# Reading a Binder Against a Lipocalin, One Mutation at a Time

The target is lipocalin Cav p 3.0101-like from *Dipodomys*, a member of a family of small barrel-shaped proteins; the sequence used may be one domain of it. The binder is a 64-residue miniprotein made of helices.

Target sequence: MKALLIALLFGVAWAGPEVQPSEVDGPWHTLVILSDTPVKIQEDGPLRGLFRHIKASQDGKSITITFYVKQNGQCHKYTVVGVQNEKGVFMTDYSGENYFQMVEQDKDIVVFYNQNVDEEGRTTRMILVAGKEQSLTEEQQQRLEKLAQEKGIPTSTIQNVLETGRKLCPSDKGNRRN

Starting binder sequence: MEEELRKRLAELAEEGDQEGFAETYAELLKARGVDEDIVEAVADLLRNPAMFKREARKIKEKLQ

Co-folded model of the target and the binder:
Amino acid sequence: MKALLIALLFGVAWAGPEVQPSEVDGPWHTLVILSDTPVKIQEDGPLRGLFRHIKASQDGKSITITFYVKQNGQCHKYTVVGVQNEKGVFMTDYSGENYFQMVEQDKDIVVFYNQNVDEEGRTTRMILVAGKEQSLTEEQQQRLEKLAQEKGIPTSTIQNVLETGRKLCPSDKGNRRN
Amino acid sequence: MEEELRKRLAELAEEGDQEGFAETYAELLKARGVDEDIVEAVADLLRNPAMFKREARKIKEKLQ
């Protein structure tokens, strides 16, 4: 029974998905965001996170994410620490409470599915794809759209962050800076 | 119902009732439409004493 064998791997000891530092540590940039609440991920939206760095703890049970959010022409830097349970769900606070999972990771991209509950109790679902400043491949795009459908997030809400290069915060030094 | 759950959550935080806090937190998330598998995972996380203390402190600070 193939399903029983899989259950034994998870049922004997839920070791939890361990986030490997060698796979996630380092610079990451937001490529794509989509959400069932588009205003929160559009320009000036509090959930339009511009990722810069991810650091995994040695035990793989927490990750530290550094990102910017641009609001009213100003970039605000945030560092959040997410601690996961044995089911791979991270919890952290930023603009309310966030409950997120790393639903895909490889050398090229990391895909996060997040549910944010704001201070008024409204739940926003979003998907964020981080990468190494590249465009998604056709295969990656197809997997993203399938994930969006599964999570009930309209693909019409997709925001391609890399196409807005001038909106990148502090790594985009203008003539006036430094 | 949401207001009742928030009040109960604050009471449980003050009392230091970790299991009651986790269960009530889960009820609140369900009422807010959070995915069921996530609600269960968060309740489990809140049964960790350090996580409970952190989240209970946040609830108590909101009452100040």

Every structure, contact and ranking below comes from computer prediction, and nothing has been measured in a lab.

## How the starting design sits

The binder lies across several target strands and a nearby loop. In its helix 2, Y25 and L29 rest against the target's Y99, and Y25 also hydrogen-bonds to it. At the end of that helix, R32 lies over the target's V117 and G121. In the loop that follows, D35 hydrogen-bonds to the target's Y113 and Q115 and forms a salt bridge with its R125.

Helix 3 runs past the target's loop: I38 touches V89, Y99 and Q101, A41 touches K87 and V89, D44 pairs with K87, and L45 covers N85 and M91. On helix 4, E55 sits on M91, and K58 forms salt bridges with the target's acidic D93 and E97.

Each step below changes the parent sequence, meaning the best design so far.

## The end of helix 2 and the loop after it

R32 is near the end of helix 2. What does R to E at position 32 do, turning a positive charge negative? By the model, it is about as likely to bind as before, and the parent sequence stays as it is. Both side chains lie against the target's V117 and G121, and the hydrogen bond to T123 comes from the binder's backbone, so it survives the swap. Charge seems to matter little here, probably because neither version has a charged partner.

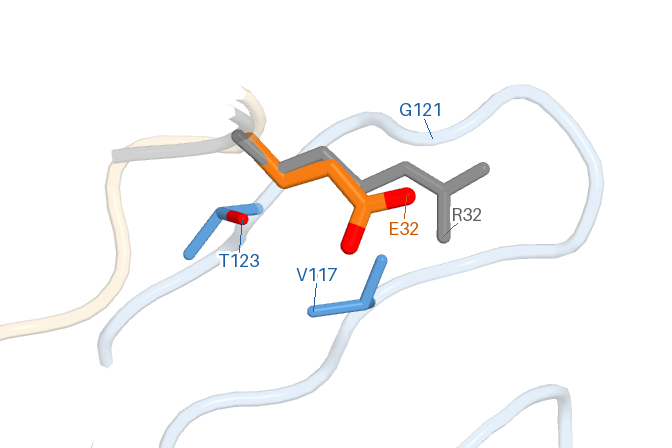
Close-up of R to E at position 32, with the old side chain gray, the new one orange and the target's V117, G121 and T123 blue. These views use one predicted model apiece and draw its polar contacts as dashes; the text follows the consensus of the predictions, so the two can differ.

Two residues along, in the loop, is V34. What if this small side chain becomes a large aromatic one, V to Y at position 34? The mutation is predicted to be very harmful, and V34 is kept. V34 makes only light contact with the target's Q115, V117, T123 and R125, while Y34 has no reliably predicted placement. A likely reason is size: the ring may need more room than this spot offers.

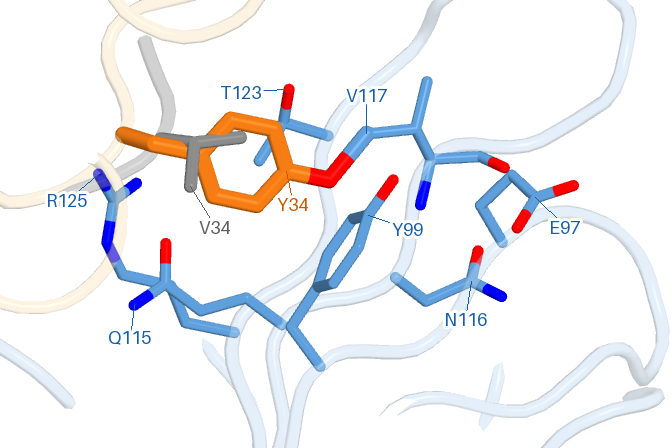
Close-up of V to Y at position 34, with target residues including Q115, V117, T123 and R125.

## Helix 4, the loop and helix 3

On helix 4, E55 is an acid. Would a broad aromatic suit the position better, with E to W at position 55? The model expects a weaker binder, so E55 stays. That is not obvious from the contacts: W55 still covers the target's M91, adds T92 and E97, and removes a negative charge that sat close to E97. V42 also gains contact with M91. The contacts do not explain the loss.

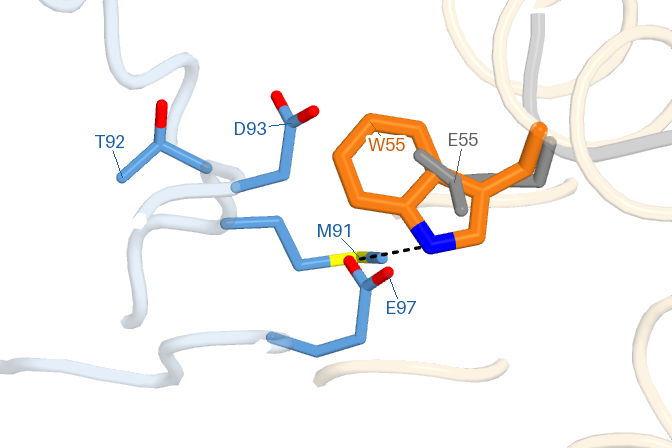
Close-up of E to W at position 55, with the target's M91, T92, D93 and E97.

Back in the loop, what happens when D35 is cut down to a methyl group, D to A at position 35? The result scores far below the parent sequence, which is unchanged. D35 hydrogen-bonds to the target's Y113 and Q115 and pairs with the positive R125. A35 keeps only the backbone hydrogen bond to Q115. Losing the charge and its polar contacts probably costs more than V42 and M51 recover by touching M91.

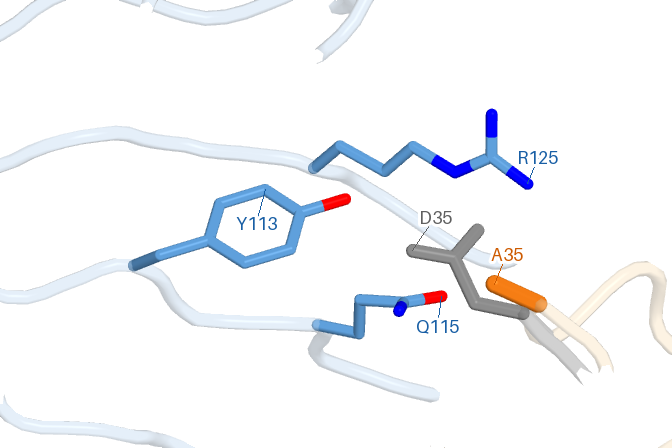
Close-up of D to A at position 35, with the target's Y113, Q115 and R125.

L45 is on helix 3. Does it matter if the same atoms are branched differently, as in L to I at position 45? It does, by the model: this is a better predicted binder, and I45 enters the parent sequence. Yet I45 touches the same target residues, N85 and M91, and A41 even loses its contact with K87. The contact list gives no clear reason for the gain.

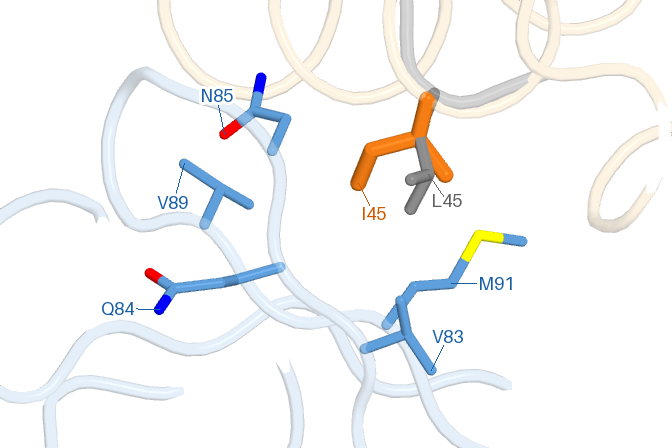
Close-up of L to I at position 45, with target residues including Q84, N85, V89 and M91.

Position 55 can also take a smaller greasy side chain. How does E to I at position 55 fare? It is a poorer predicted binder, and E55 remains. I55 still rests on the target's M91 and no longer places a negative charge near D93 and E97, so a gain might have seemed plausible. As with W55, the contacts leave the result unexplained.

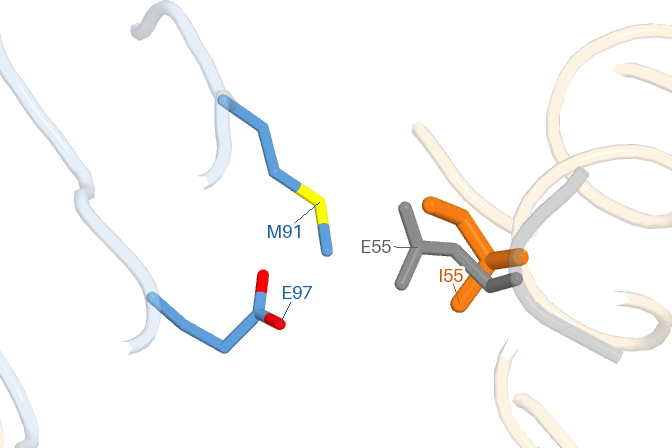
Close-up of E to I at position 55, with the target's M91 and E97.

## The tyrosine of helix 2 and the far side of helix 3

Two mutations now come together: Y to F at position 25, on helix 2, and K to L at position 60, on helix 4. What does the pair do? It is expected to be a much weaker binder, and neither change is kept. Y25 covers the target's M91 and Y99 and hydrogen-bonds to Y99; F25 lacks the hydroxyl and only grazes Y99. Position 60 has no steady target contact either way. Elsewhere, E55 loses M91 and K58 loses its salt bridge with D93. The missing hydroxyl may contribute, but this step cannot divide the blame.

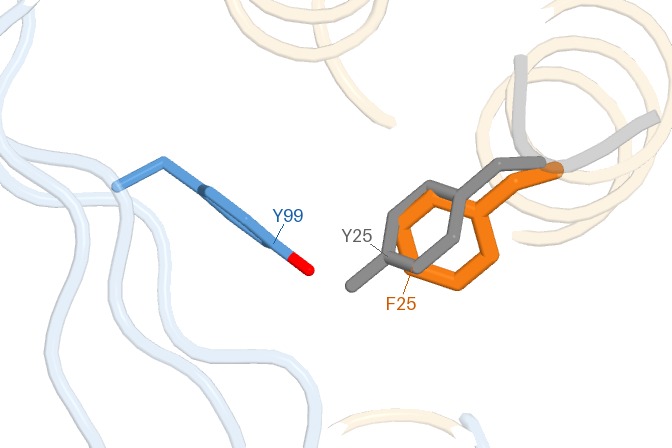
Close-up of Y to F at position 25, with the old binder laid onto the new pose and the target's Y99 shown.

V39, on helix 3, has no steady contact with the target. Can V to A at position 39 make any difference? The mutation is predicted to be helpful, and A39 joins I45 in the parent sequence. No new contact accounts for it; R32 loses V117 and I38 loses Y99. The benefit may lie within the binder, since alanine suits helices well, but the contacts cannot confirm that.

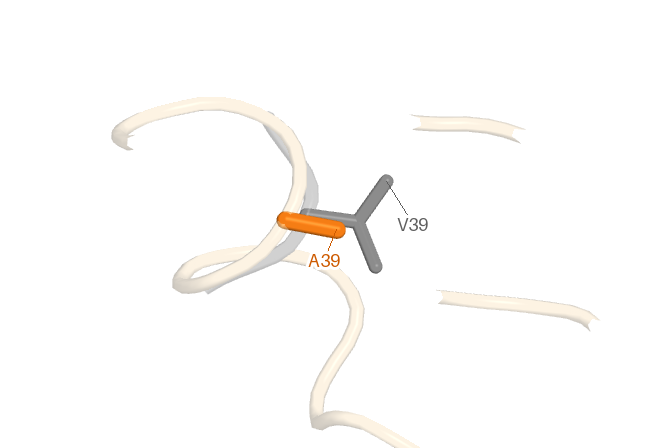
Close-up of V to A at position 39, where no target residue is close enough to be drawn.

Position 25 can be tested alone. What if the aromatic ring gives way to a flexible, greasy chain, Y to M at position 25? The model ranks it as less likely to bind, and Y25 stays. M25 has no steady target contact, so the hydrogen bond to Y99 and the packing on M91 and Y99 all go. The loss of both polar and aromatic character fits the drop.

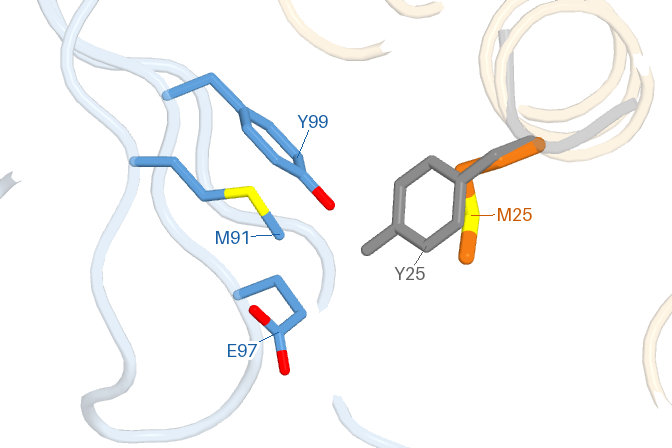
Close-up of Y to M at position 25, with the target's M91, E97 and Y99.

## Around the loop and the start of helix 3

Next, D to S at position 35 is joined by D to P at position 37, where helix 3 begins. Can a small polar side chain stand in for the acid? Together the mutations score far below the parent sequence, which does not change. S35 is left with only faint contact with the target's Q115 and R125, and it has no charge to pair with R125. Position 37 touches nothing steadily before or after, though proline could still disturb the backbone, so the two effects stay tangled.

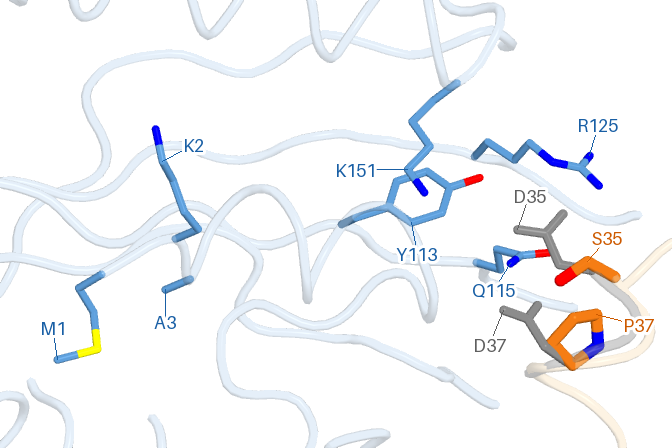
Close-up of D to S at position 35 and D to P at position 37, with target residues including Y113, Q115 and R125.

R54, on helix 4, has no steady target contact. Does trading one positive side chain for another, R to K at position 54, shift anything? Predicted binding is about level, so the mutation looks harmless but is not carried forward. K54 comes just within reach of the target's D93, while D44 loses its salt bridge with K87. Keeping the same charge probably explains why so little changes.

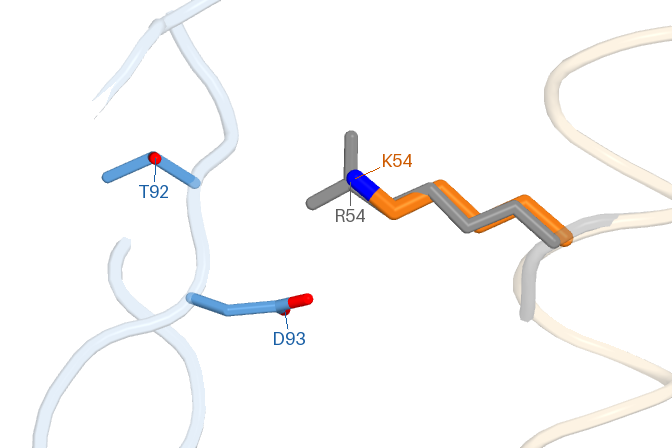
Close-up of R to K at position 54, with the target's T92 and D93.

How does the loop region respond to more polarity, with V to Q at position 34 and I to D at position 38 made together? The double mutant is predicted to be a far weaker binder, and both original residues stay. I38 had covered the target's V89 and Q101, but neither Q34 nor D38 has a reliable predicted placement. A charged side chain is a poor replacement for a greasy one against V89, though the pair does not show which mutation does the harm.

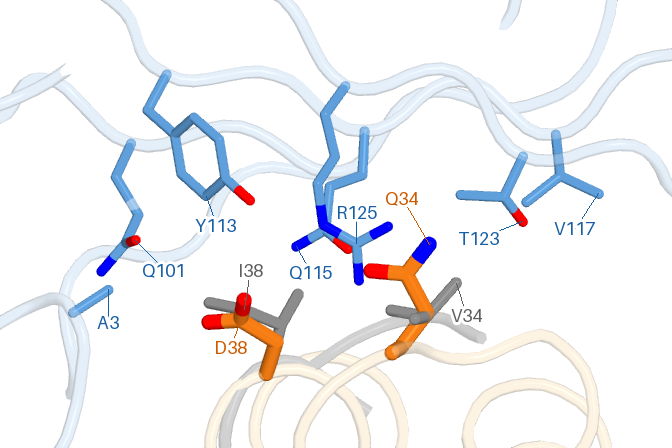
Close-up of V to Q at position 34 and I to D at position 38, laid onto the earlier design's pose, with target residues including Q101, Q115, V117 and T123.

If I38 is greasy, would a larger greasy side chain do more, with I to W at position 38? By the model this is very harmful, and I38 is retained. W38 touches more of the target, reaching V89, Y99, F100, Q101 and Y113. More contact is not a better fit, and the likely problem is bulk.

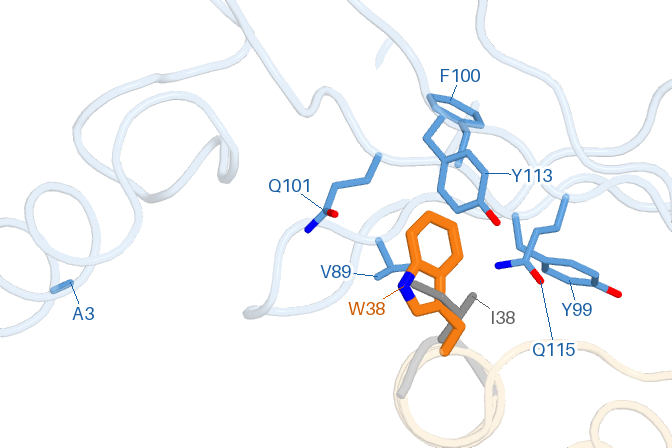
Close-up of I to W at position 38, with target residues including V89, Y99, F100, Q101 and Y113.

## Helix 3 beside the target's loop

Position 45 returns, now with a neighbor: I to N at position 45 and N to D at position 48, in the loop after helix 3. What happens when polar groups face this part of the target? The pair is expected to be a stronger binder, and both mutations enter the parent sequence. N45 still touches the target's Q84 and M91, and its side chain now hydrogen-bonds to the backbone of N85 and V89. D48 gains contact with N85, and K62 gains a salt bridge with E97. The new polar contacts are a plausible reason, but the credit is shared.

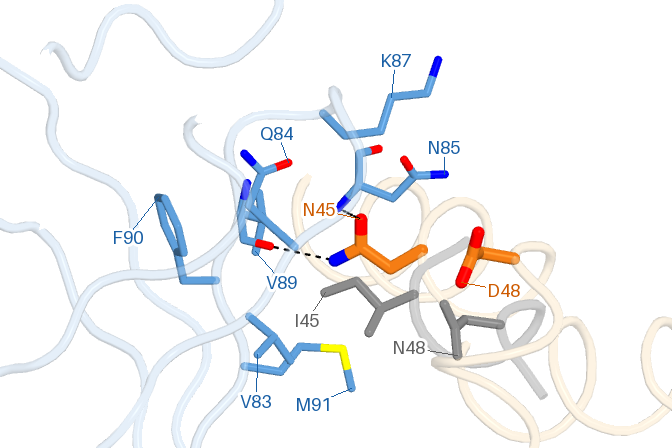
Close-up of I to N at position 45 and N to D at position 48, with target residues including Q84, N85, V89 and M91.

Now A to F at position 41, on helix 3, comes with E to K at position 55. Do a larger ring and a reversed charge help? The combination is a much poorer predicted binder, and neither is kept. K55 does form salt bridges with the target's D93 and E97, and F41 still covers K87 and V89. Meanwhile Y25 loses its packing on Y99, and I38 loses Q101. The bulk of F41 may push the helix out of place, but the pairing leaves that open.

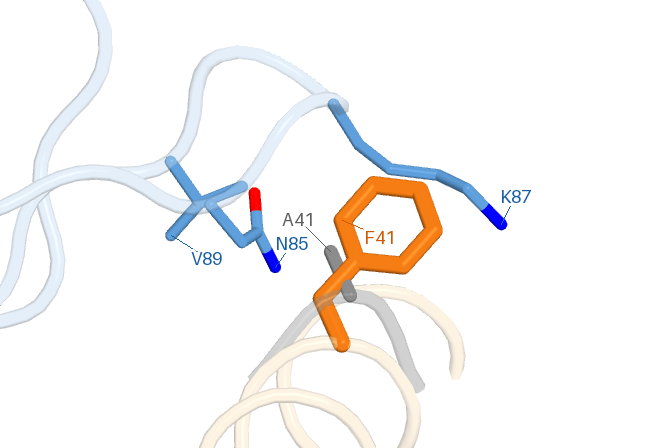
Close-up of A to F at position 41, with the target's N85, K87 and V89.

What if D35 becomes a greasy side chain of similar length, D to L at position 35? The model puts it far below the parent sequence, and D35 holds its place. L35 touches the target's Y113 and R125 and keeps the backbone hydrogen bond to Q115, but it cannot form the salt bridge or the side-chain hydrogen bonds. Contact without charge appears to be a poor trade.

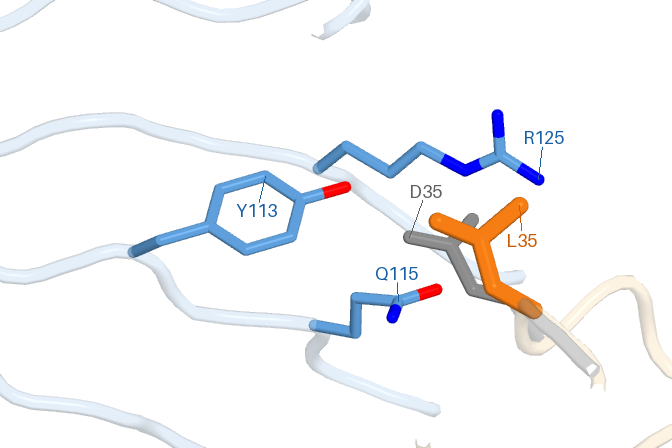
Close-up of D to L at position 35, with the target's Y113, Q115 and R125.

D44 lies within helix 3, against the target's K87. How does the helix take D to P at position 44? It is predicted to be far less likely to bind, and D44 stays. P44 only brushes the target's N85 and E86, while N45 loses its hydrogen bond to N85 and M51 loses V83. Proline disrupts helices, which probably explains the spread of the damage.

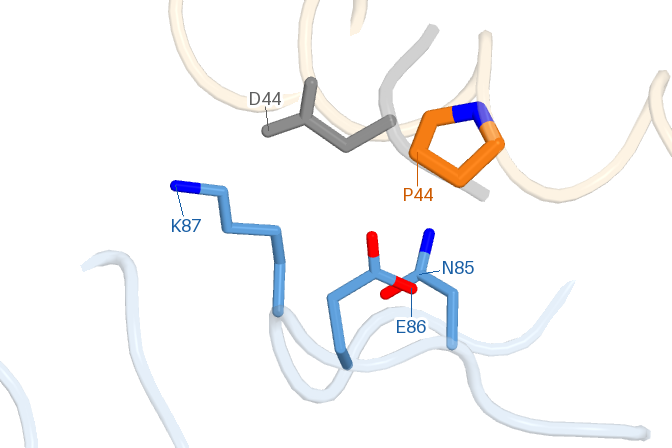
Close-up of D to P at position 44, with the target's N85, E86 and K87.

The best design overall is therefore the parent sequence carrying V to A at position 39, L to N at position 45 and N to D at position 48. It is predicted to be a far better binder than the starting design.

Final binder sequence: MEEELRKRLAELAEEGDQEGFAETYAELLKARGVDEDIAEAVADNLRDPAMFKREARKIKEKLQ

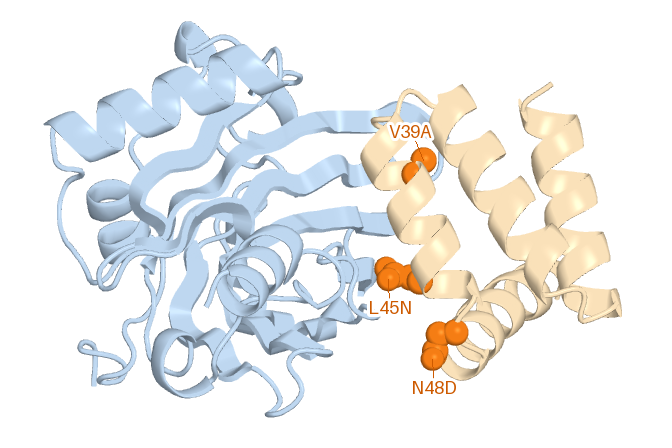
The whole final complex, with the target pale blue, the binder pale orange and the side chains that differ from the start shown as orange spheres.

## What this target wants from a binder

The predictions favor an acid at position 35, facing the target's Y113, Q115 and R125. Alanine and leucine each fall far short there, as does serine when paired with a proline at position 37. At position 25 they favor tyrosine, which can both cover Y99 and hydrogen-bond to it. Methionine alone does worse, and so does phenylalanine, though that was tried only alongside a second mutation.

Position 38 calls for a greasy side chain of moderate size against V89 and Q101: tryptophan appears too large, and aspartate fails in a pair. Valine at position 34 is better left alone, since tyrosine is harmful there and glutamine was part of that same failing pair. Position 41 may need to stay small, but its one test was also a double mutation.

Beside the target's loop, asparagine at position 45 and aspartate at position 48 are favored together, with their separate shares unknown. Alanine is favored at position 39, although it touches nothing on the target. Glutamate at position 55 outranks tryptophan and isoleucine for reasons the contacts do not show. K58 and K62 are modelled in salt bridges with the acidic D93 and E97, which makes them sensible to keep, though neither was tested.

Positions 32 and 54 tolerate the swaps tried. Proline within helix 3 is best avoided. The broader lesson is that adding contacts is not enough: here the predictions reward matched charge, suitable size and an intact helix.